The starting design is a 69-residue minibinder of three strands and a helix, set against an ArsR-type helix-turn-helix protein from Bacillales. Its first strand pairs with a target strand, and its helix lies against the target's helices. All structures and binding outcomes here are computed predictions, and none comes from a laboratory assay.

Target sequence: METKELTTLEEIKIYSDPYRLQILNVLNKMDRPATVKEVADKIGDVPAKVHYHMKKLERIGLVKIVSTKEINGIIAKYYEPFVGTVKIKRGADSDEPVIKELIRSETNKLLSELFDQNRDRFFKNMSQDGETTSMLTNTTLYMSEDEAREFFVELDKMLTPYKKKRGEGYDEYEFFASNVRTHRES

Starting design: FELEIEISWSDGYITIDISLDDDDGGSVRFRIEFPPNSPEAGEILARLAALLRAIIDALLDRRERRRRR

Predicted complex (target, then binder):
Amino acid sequence: METKELTTLEEIKIYSDPYRLQILNVLNKMDRPATVKEVADKIGDVPAKVHYHMKKLERIGLVKIVSTKEINGIIAKYYEPFVGTVKIKRGADSDEPVIKELIRSETNKLLSELFDQNRDRFFKNMSQDGETTSMLTNTTLYMSEDEAREFFVELDKMLTPYKKKRGEGYDEYEFFASNVRTHRES
Amino acid sequence: FELEIEISWSDGYITIDISLDDDDGGSVRFRIEFPPNSPEAGEILARLAALLRAIIDALLDRRERRRRR
Repeated sequence: METKELTTLEEIKIYSDPYRLQILNVLNKMDRPATVKEVADKIGDVPAKVHYHMKKLERIGLVKIVSTKEINGIIAKYYEPFVGTVKIKRGADSDEPVIKELIRSETNKLLSELFDQNRDRFFKNMSQDGETTSMLTNTTLYMSEDEAREFFVELDKMLTPYKKKRGEGYDEYEFFASNVRTHRES
Repeated sequence: FELEIEISWSDGYITIDISLDDDDGGSVRFRIEFPPNSPEAGEILARLAALLRAIIDALLDRRERRRRR
């Protein structure tokens, strides 16, 4: 798998836009390269707006033109998204407490949203009519930091065979797991 | 102190890996995965964009203050 690291503030600024992330999402769901018009139709917006954002993504290498075709006297450009992992890495020195606190606060907001969504879906679906299976486990584990990391690697391996739909007759289940250190021995 | 974010798209699936390591030994790691056409994906992606934008704005403001010294 190929990795593209965004290292400059301009690159990260271009990437950190909900509309441009939506464009990438649409391109990654399509089974072939797409024109600006095709993406705009999927989003439900005008081609001029999509074109503006597509050019920004192209500038930082997150989309590329892979072919062209003349359609009714106009050259149509077909785009593909970058295939792989987009990586952003940001450190902060020990004397940058405002940056550290901002990063921690924004990360906590994201985590809080995930927990709220999972909680709401669990209770909504647990209360639905019909034959269904709902399970919850809450336990205490004693492990080293290395064991805690390896545990989630092994858990991901266990989940992998179930992550893609294997045909008809397989219901969708939501799996949510967390592991947090509640007490550190000195 | 280091924040690392990785976002992968594959066959309509979205994987987001976030790692936050603190010099004082604390760490947070989480992975969020969405199947194709997940209705939840949009909101989480928007929140991630807001996180990144807040960090960028703070860094740009810090650069401006350092130029004034």

Each mutant is compared with the parent sequence, the best binder up to that point.

## E43S

The binder's helix residue E43 hydrogen-bonds to target Q117 and sits near the like-charged E113. Does E43S strengthen binding?

No, predicted binding stays about the same, and the parent sequence is kept. Serine preserves the Q117 bond and removes the charge, so that repulsion probably costs little.

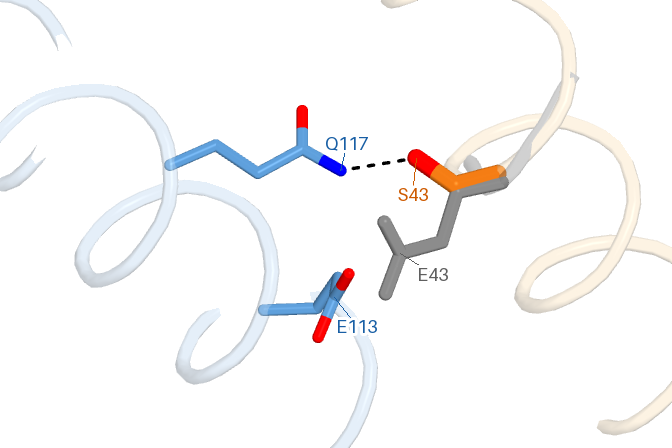
E43S beside target E113 and Q117, with the old side chain gray, the new one orange and target residues blue. These views use one predicted model apiece and draw its polar contacts as dashes; the text follows the consensus of the predictions, so the two can differ.

## S8T

S8, in the binder's first strand, touches and hydrogen-bonds to target T85. Would the S8T mutant be preferred over the parent sequence?

Yes, it is predicted to bind far better and becomes the parent sequence. T8 keeps the bond and reaches target M1. The neighboring binder W9 gains contact with target L21 and hydrogen bonds to Y15 and G84, though those bonds also appear with E43S, without benefit. Threonine's branched side chain favors strands and may steady the pairing.

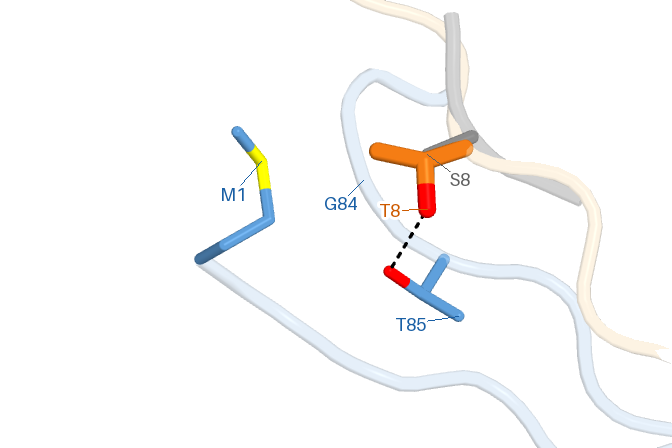
S8T with target M1, G84 and T85.

## F30Q

F30, in the binder's third strand, rests against target L110, L111 and L114. Which way does F30Q move binding?

Sharply downward: predicted binding deteriorates. Q30 touches T107 instead of the leucines. A polar amide is probably a poor replacement for an aromatic ring on this hydrophobic patch.

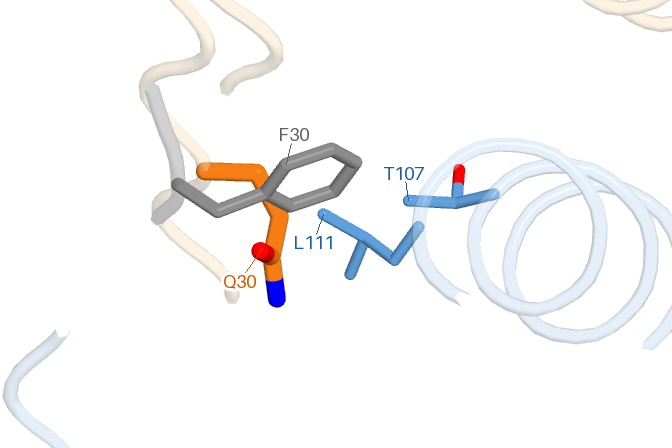
F30Q near target T107 and L111, with the old binder laid onto the new pose.

## E43S with T8 present

In the current parent sequence, binder E43 only grazes target Q117. Does E43S strengthen binding in this setting?

No, computed binding is again about level, and E43 stays. Serine forms a hydrogen bond to Q117, which apparently adds little.

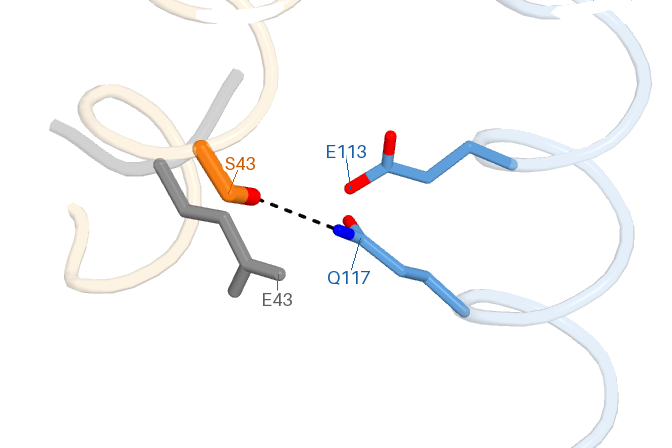
E43S with target E113 and Q117.

## F1M, R31K, G42N and I44F

Binder F1 pairs its backbone with target A92 and contacts K100 and I103, while R31 forms a salt bridge with D156. In the binder's helix, G42 skims target N25 and I44 touches L114. Would a mutant with F1M, R31K, G42N and I44F be preferred?

Yes, it binds better in the prediction, and all four substitutions are carried forward. Binder M1 keeps the pairing, still touches K100 and I103, and adds R104. K31 retains the salt bridge, N42 hydrogen-bonds to N25, and F44 lies against L110. The new polar bond and rearranged hydrophobic packing may both help, but no single substitution can be credited.

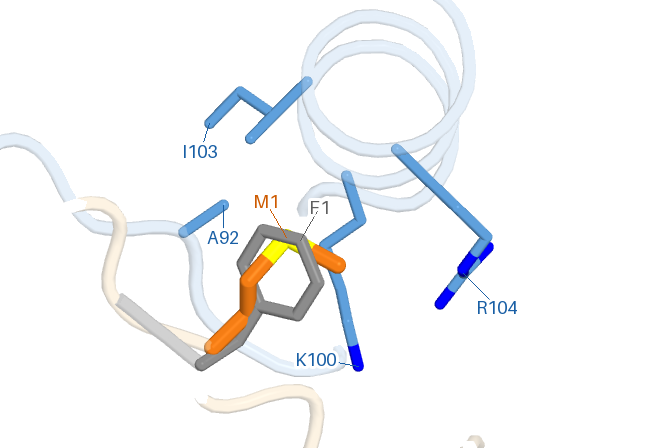
F1M with target A92, K100, I103 and R104.

## L59K

L59, late in the binder's helix, nestles against target L9 and I99. In which direction does L59K shift binding?

Downward: modelled binding weakens, so leucine stays. K59 still touches I99 and gains a salt bridge with E96 and a hydrogen bond to the G91 backbone, but it leaves L9. The polar contacts seemingly fail to repay the lost hydrophobic one.

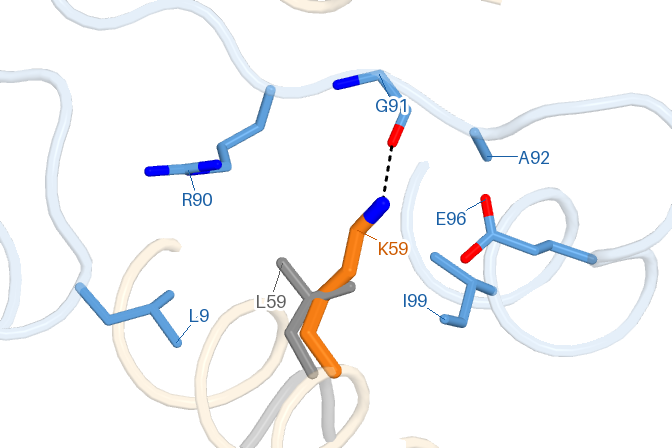
L59K with target L9, R90, G91, A92, E96 and I99.

## E2D, A49F, L51D and I56S

Binder E2 forms a salt bridge with target K89. Along the binder's helix, A49 meets target S16, D17 and P18, L51 meets E106 and L110, and I56 meets L9 and I12. Do E2D, A49F, L51D and I56S together strengthen binding?

No, predicted binding gets weaker, and the set is dropped. The shorter D2 loses the salt bridge, and F49 shifts to Y15, S16 and L21. D51 puts a negative charge beside E106, while S56 trades its hydrophobic partners for K13. Any of these could contribute.

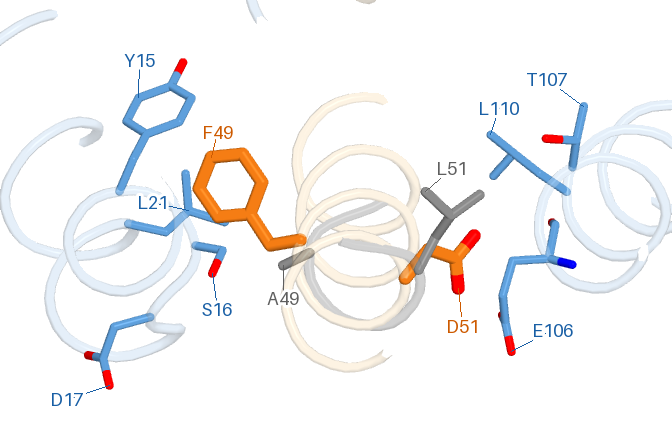
A49F and L51D with target Y15, S16, D17, L21, E106, T107 and L110.

## D22G, D23T, L45I and L52F

The binder's loop residues D22 and D23 form salt bridges with target R104 and K100. Its helix places L45 against target L21, and L52 against S16 and I88. Would the mutant combining D22G, D23T, L45I and L52F be preferred?

No, the parent sequence is expected to bind far better. Both salt bridges disappear, I45 stays on L21, and F52 adds Y15. Removing acids opposite a basic surface may hurt, as may crowding by the ring, but the effects cannot be separated.

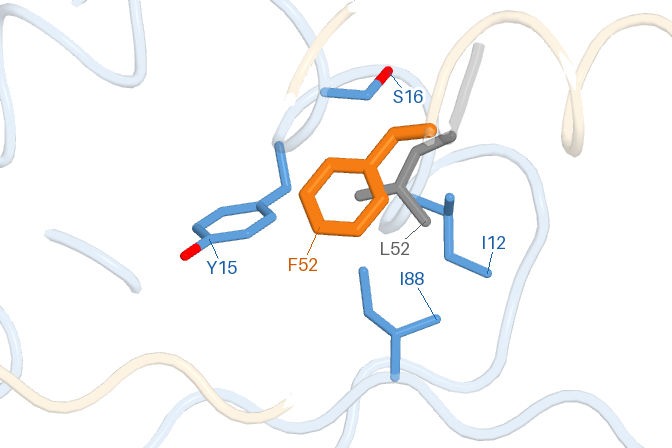
L52F with target I12, Y15, S16 and I88.

## E2Q, L20I, N42E and R53H

Binder E2 pairs with target K89, L20 touches T107, and N42 hydrogen-bonds to N25. Binder R53 bonds to the backbone of target K13 and S16, near the like-charged R20. Which way do E2Q, L20I, N42E and R53H take binding?

Downward: computed binding declines, and none is kept. Q2 loses the salt bridge, I20 adds I103, E42 switches to Q22, and H53 retains only the S16 bond. The lost polar contacts may outweigh the additions.

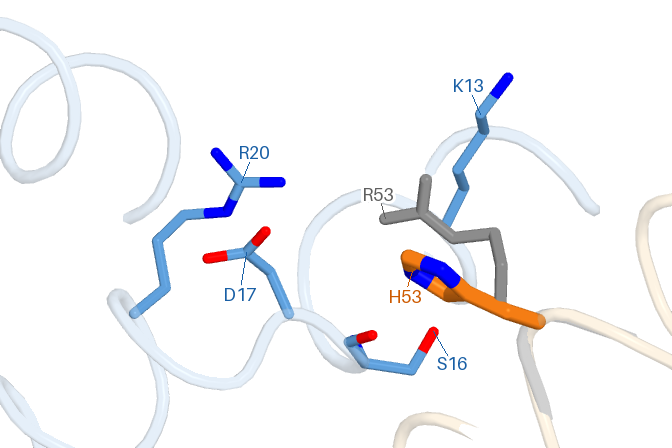
R53H with target K13, S16, D17 and R20.

## E6M, D22W, R47F and A49M

Binder E6 lies across target T85 and K87, and A49 sits against S16, D17 and P18. Binder D22 and R47 form salt bridges with target R104 and E113. Do E6M, D22W, R47F and A49M strengthen binding?

No, predicted binding is much weaker, and the parent sequence stands. M6, W22 and F47 touch the same partners, but both salt bridges are gone. M49 shifts to Y15, S16 and L21. Hydrophobic side chains probably suit these charged partners poorly, though the blame cannot be divided.

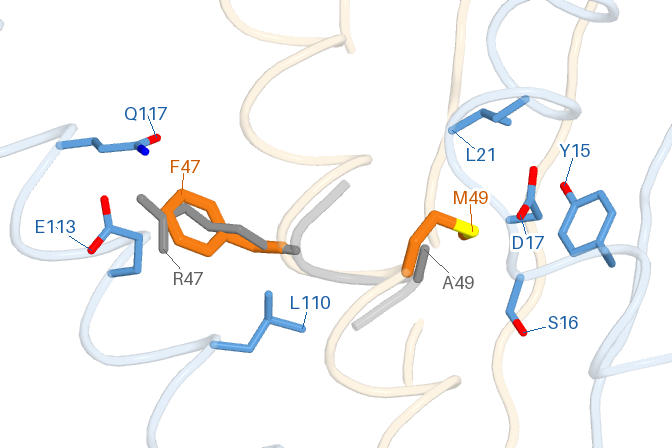
A49M and R47F with target Y15, S16, D17, L21, L110, E113 and Q117.

## N37D

N37, in a binder loop, only brushes target K29. Would N37D be preferred?

No, neither is predicted to bind better, so asparagine remains. D37 lies near K29 and K165 but hardly touches them, probably too loosely for its charge to matter.

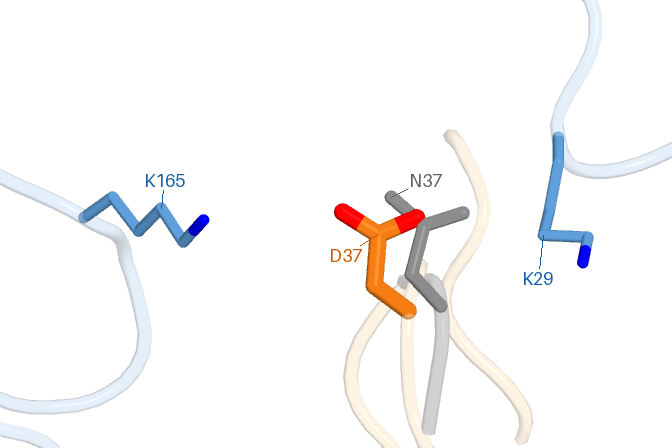
N37D with target K29 and K165.

## L45I

The binder's helix residue L45 leans on target L21. What direction does binding take with L45I alone?

Downward: modelled binding deteriorates, and leucine is retained. I45 still touches L21, but binder W9 loses its contact with L21 and its hydrogen bonds to Y15 and G84. Isoleucine branches closer to the backbone and may disturb the packing around the tryptophan.

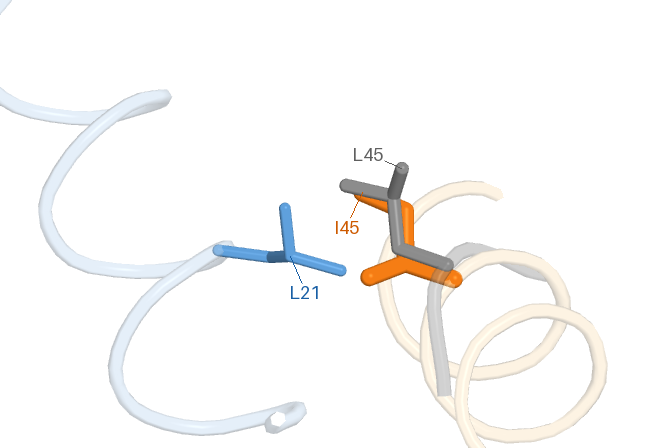
L45I with target L21.

## L52H

Binder L52 fits against target S16 and I88. Does L52H strengthen binding?

No, binding is predicted to weaken, and L52 stays. H52 keeps both partners and hydrogen-bonds to S16, but binder M1 loses its backbone bond to target A92. With phenylalanine also part of a weaker mutant, this site may suit a flexible aliphatic side chain better than a ring.

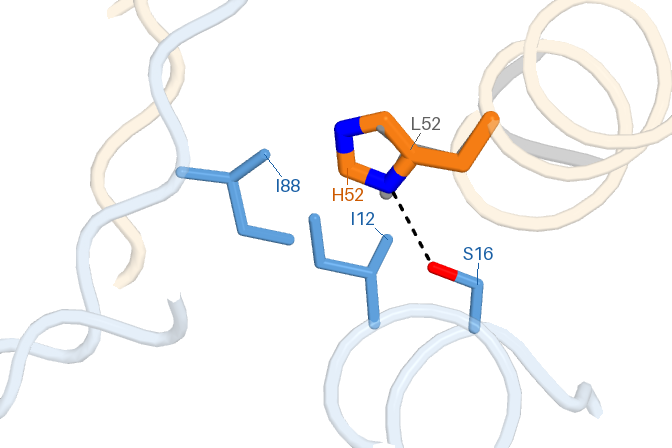
L52H with target I12, S16 and I88.

## K31A, E40A, E43Y and L48Y

Binder K31 forms a salt bridge with target D156, and E40 touches R121. Binder E43 and L48 make only glancing contact with target Q117 and L110. Would a mutant with K31A, E40A, E43Y and L48Y be preferred?

No, the parent sequence binds far better in the prediction. The alanines give up D156 and R121. Y43 hydrogen-bonds to E113 and touches Q117, while Y48 reaches Y15. The lost charged partners or the added bulk could be responsible.

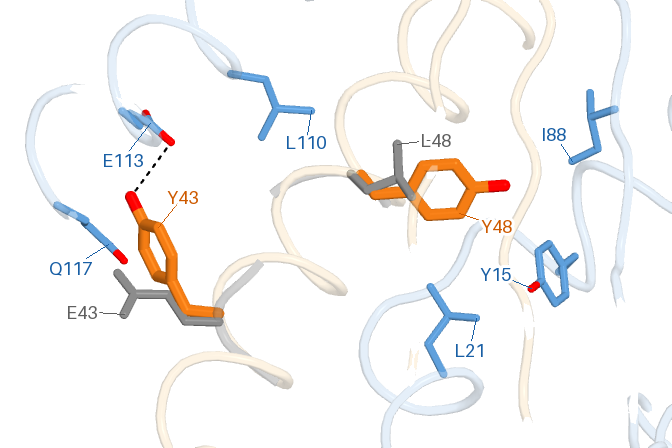
L48Y and E43Y with target Y15, L21, I88, L110, E113 and Q117.

## E2D, I5Y, G12Q and L20T

Binder E2 pairs with target K89, and L20 touches T107. The backbones of binder I5 and G12 hydrogen-bond to target I88 and N28. Which way do E2D, I5Y, G12Q and L20T move binding?

Steeply downward: predicted binding falls, and the set is discarded. Y5 keeps its backbone bond, but D2, Q12 and T20 all lose those partners. Glycine may permit a turn that glutamine resists, though its share is not isolated.

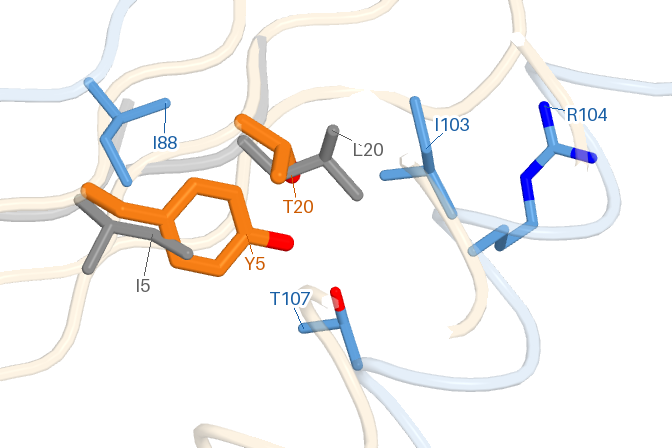
I5Y and L20T with target I88, I103, R104 and T107.

## What the target wants

The best design carries F1M, S8T, R31K, G42N and I44F, and is predicted to bind far better than the start, with a confidently modelled interface.

Final design: MELEIEITWSDGYITIDISLDDDDGGSVRFKIEFPPNSPEANEFLARLAALLRAIIDALLDRRERRRRR

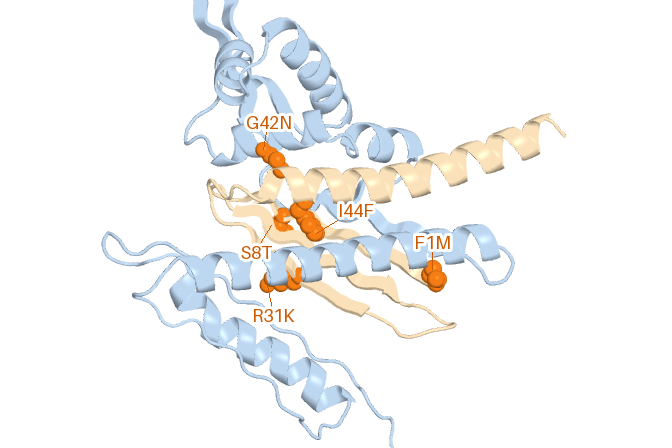
The final complex, with the target pale blue, the binder pale orange and side chains that differ from the start as orange spheres.

The predictions favor a first binder strand paired along target G84 to A92, with threonine at position 8 and W9 against target Y15 and L21. They favor hydrophobic side chains on the target's helices: binder F30 on L110 and L111, L45 on L21, L52 by S16 and I88, and L59 on L9 and I99.

Around this core, the predictions lean toward complementary charges, with binder E2, D22 and D23 facing target K89, R104 and K100, and binder K31 and R47 facing target D156 and E113. That evidence comes only from combined substitutions, as does the support for binder M1, G12, N42 and F44. Serine at binder position 43 and aspartate at 37 make little predicted difference.

The predictions argue against trading hydrophobic packing for polar contacts, stripping out salt bridges, and assuming that isoleucine can stand in for leucine at binder position 45.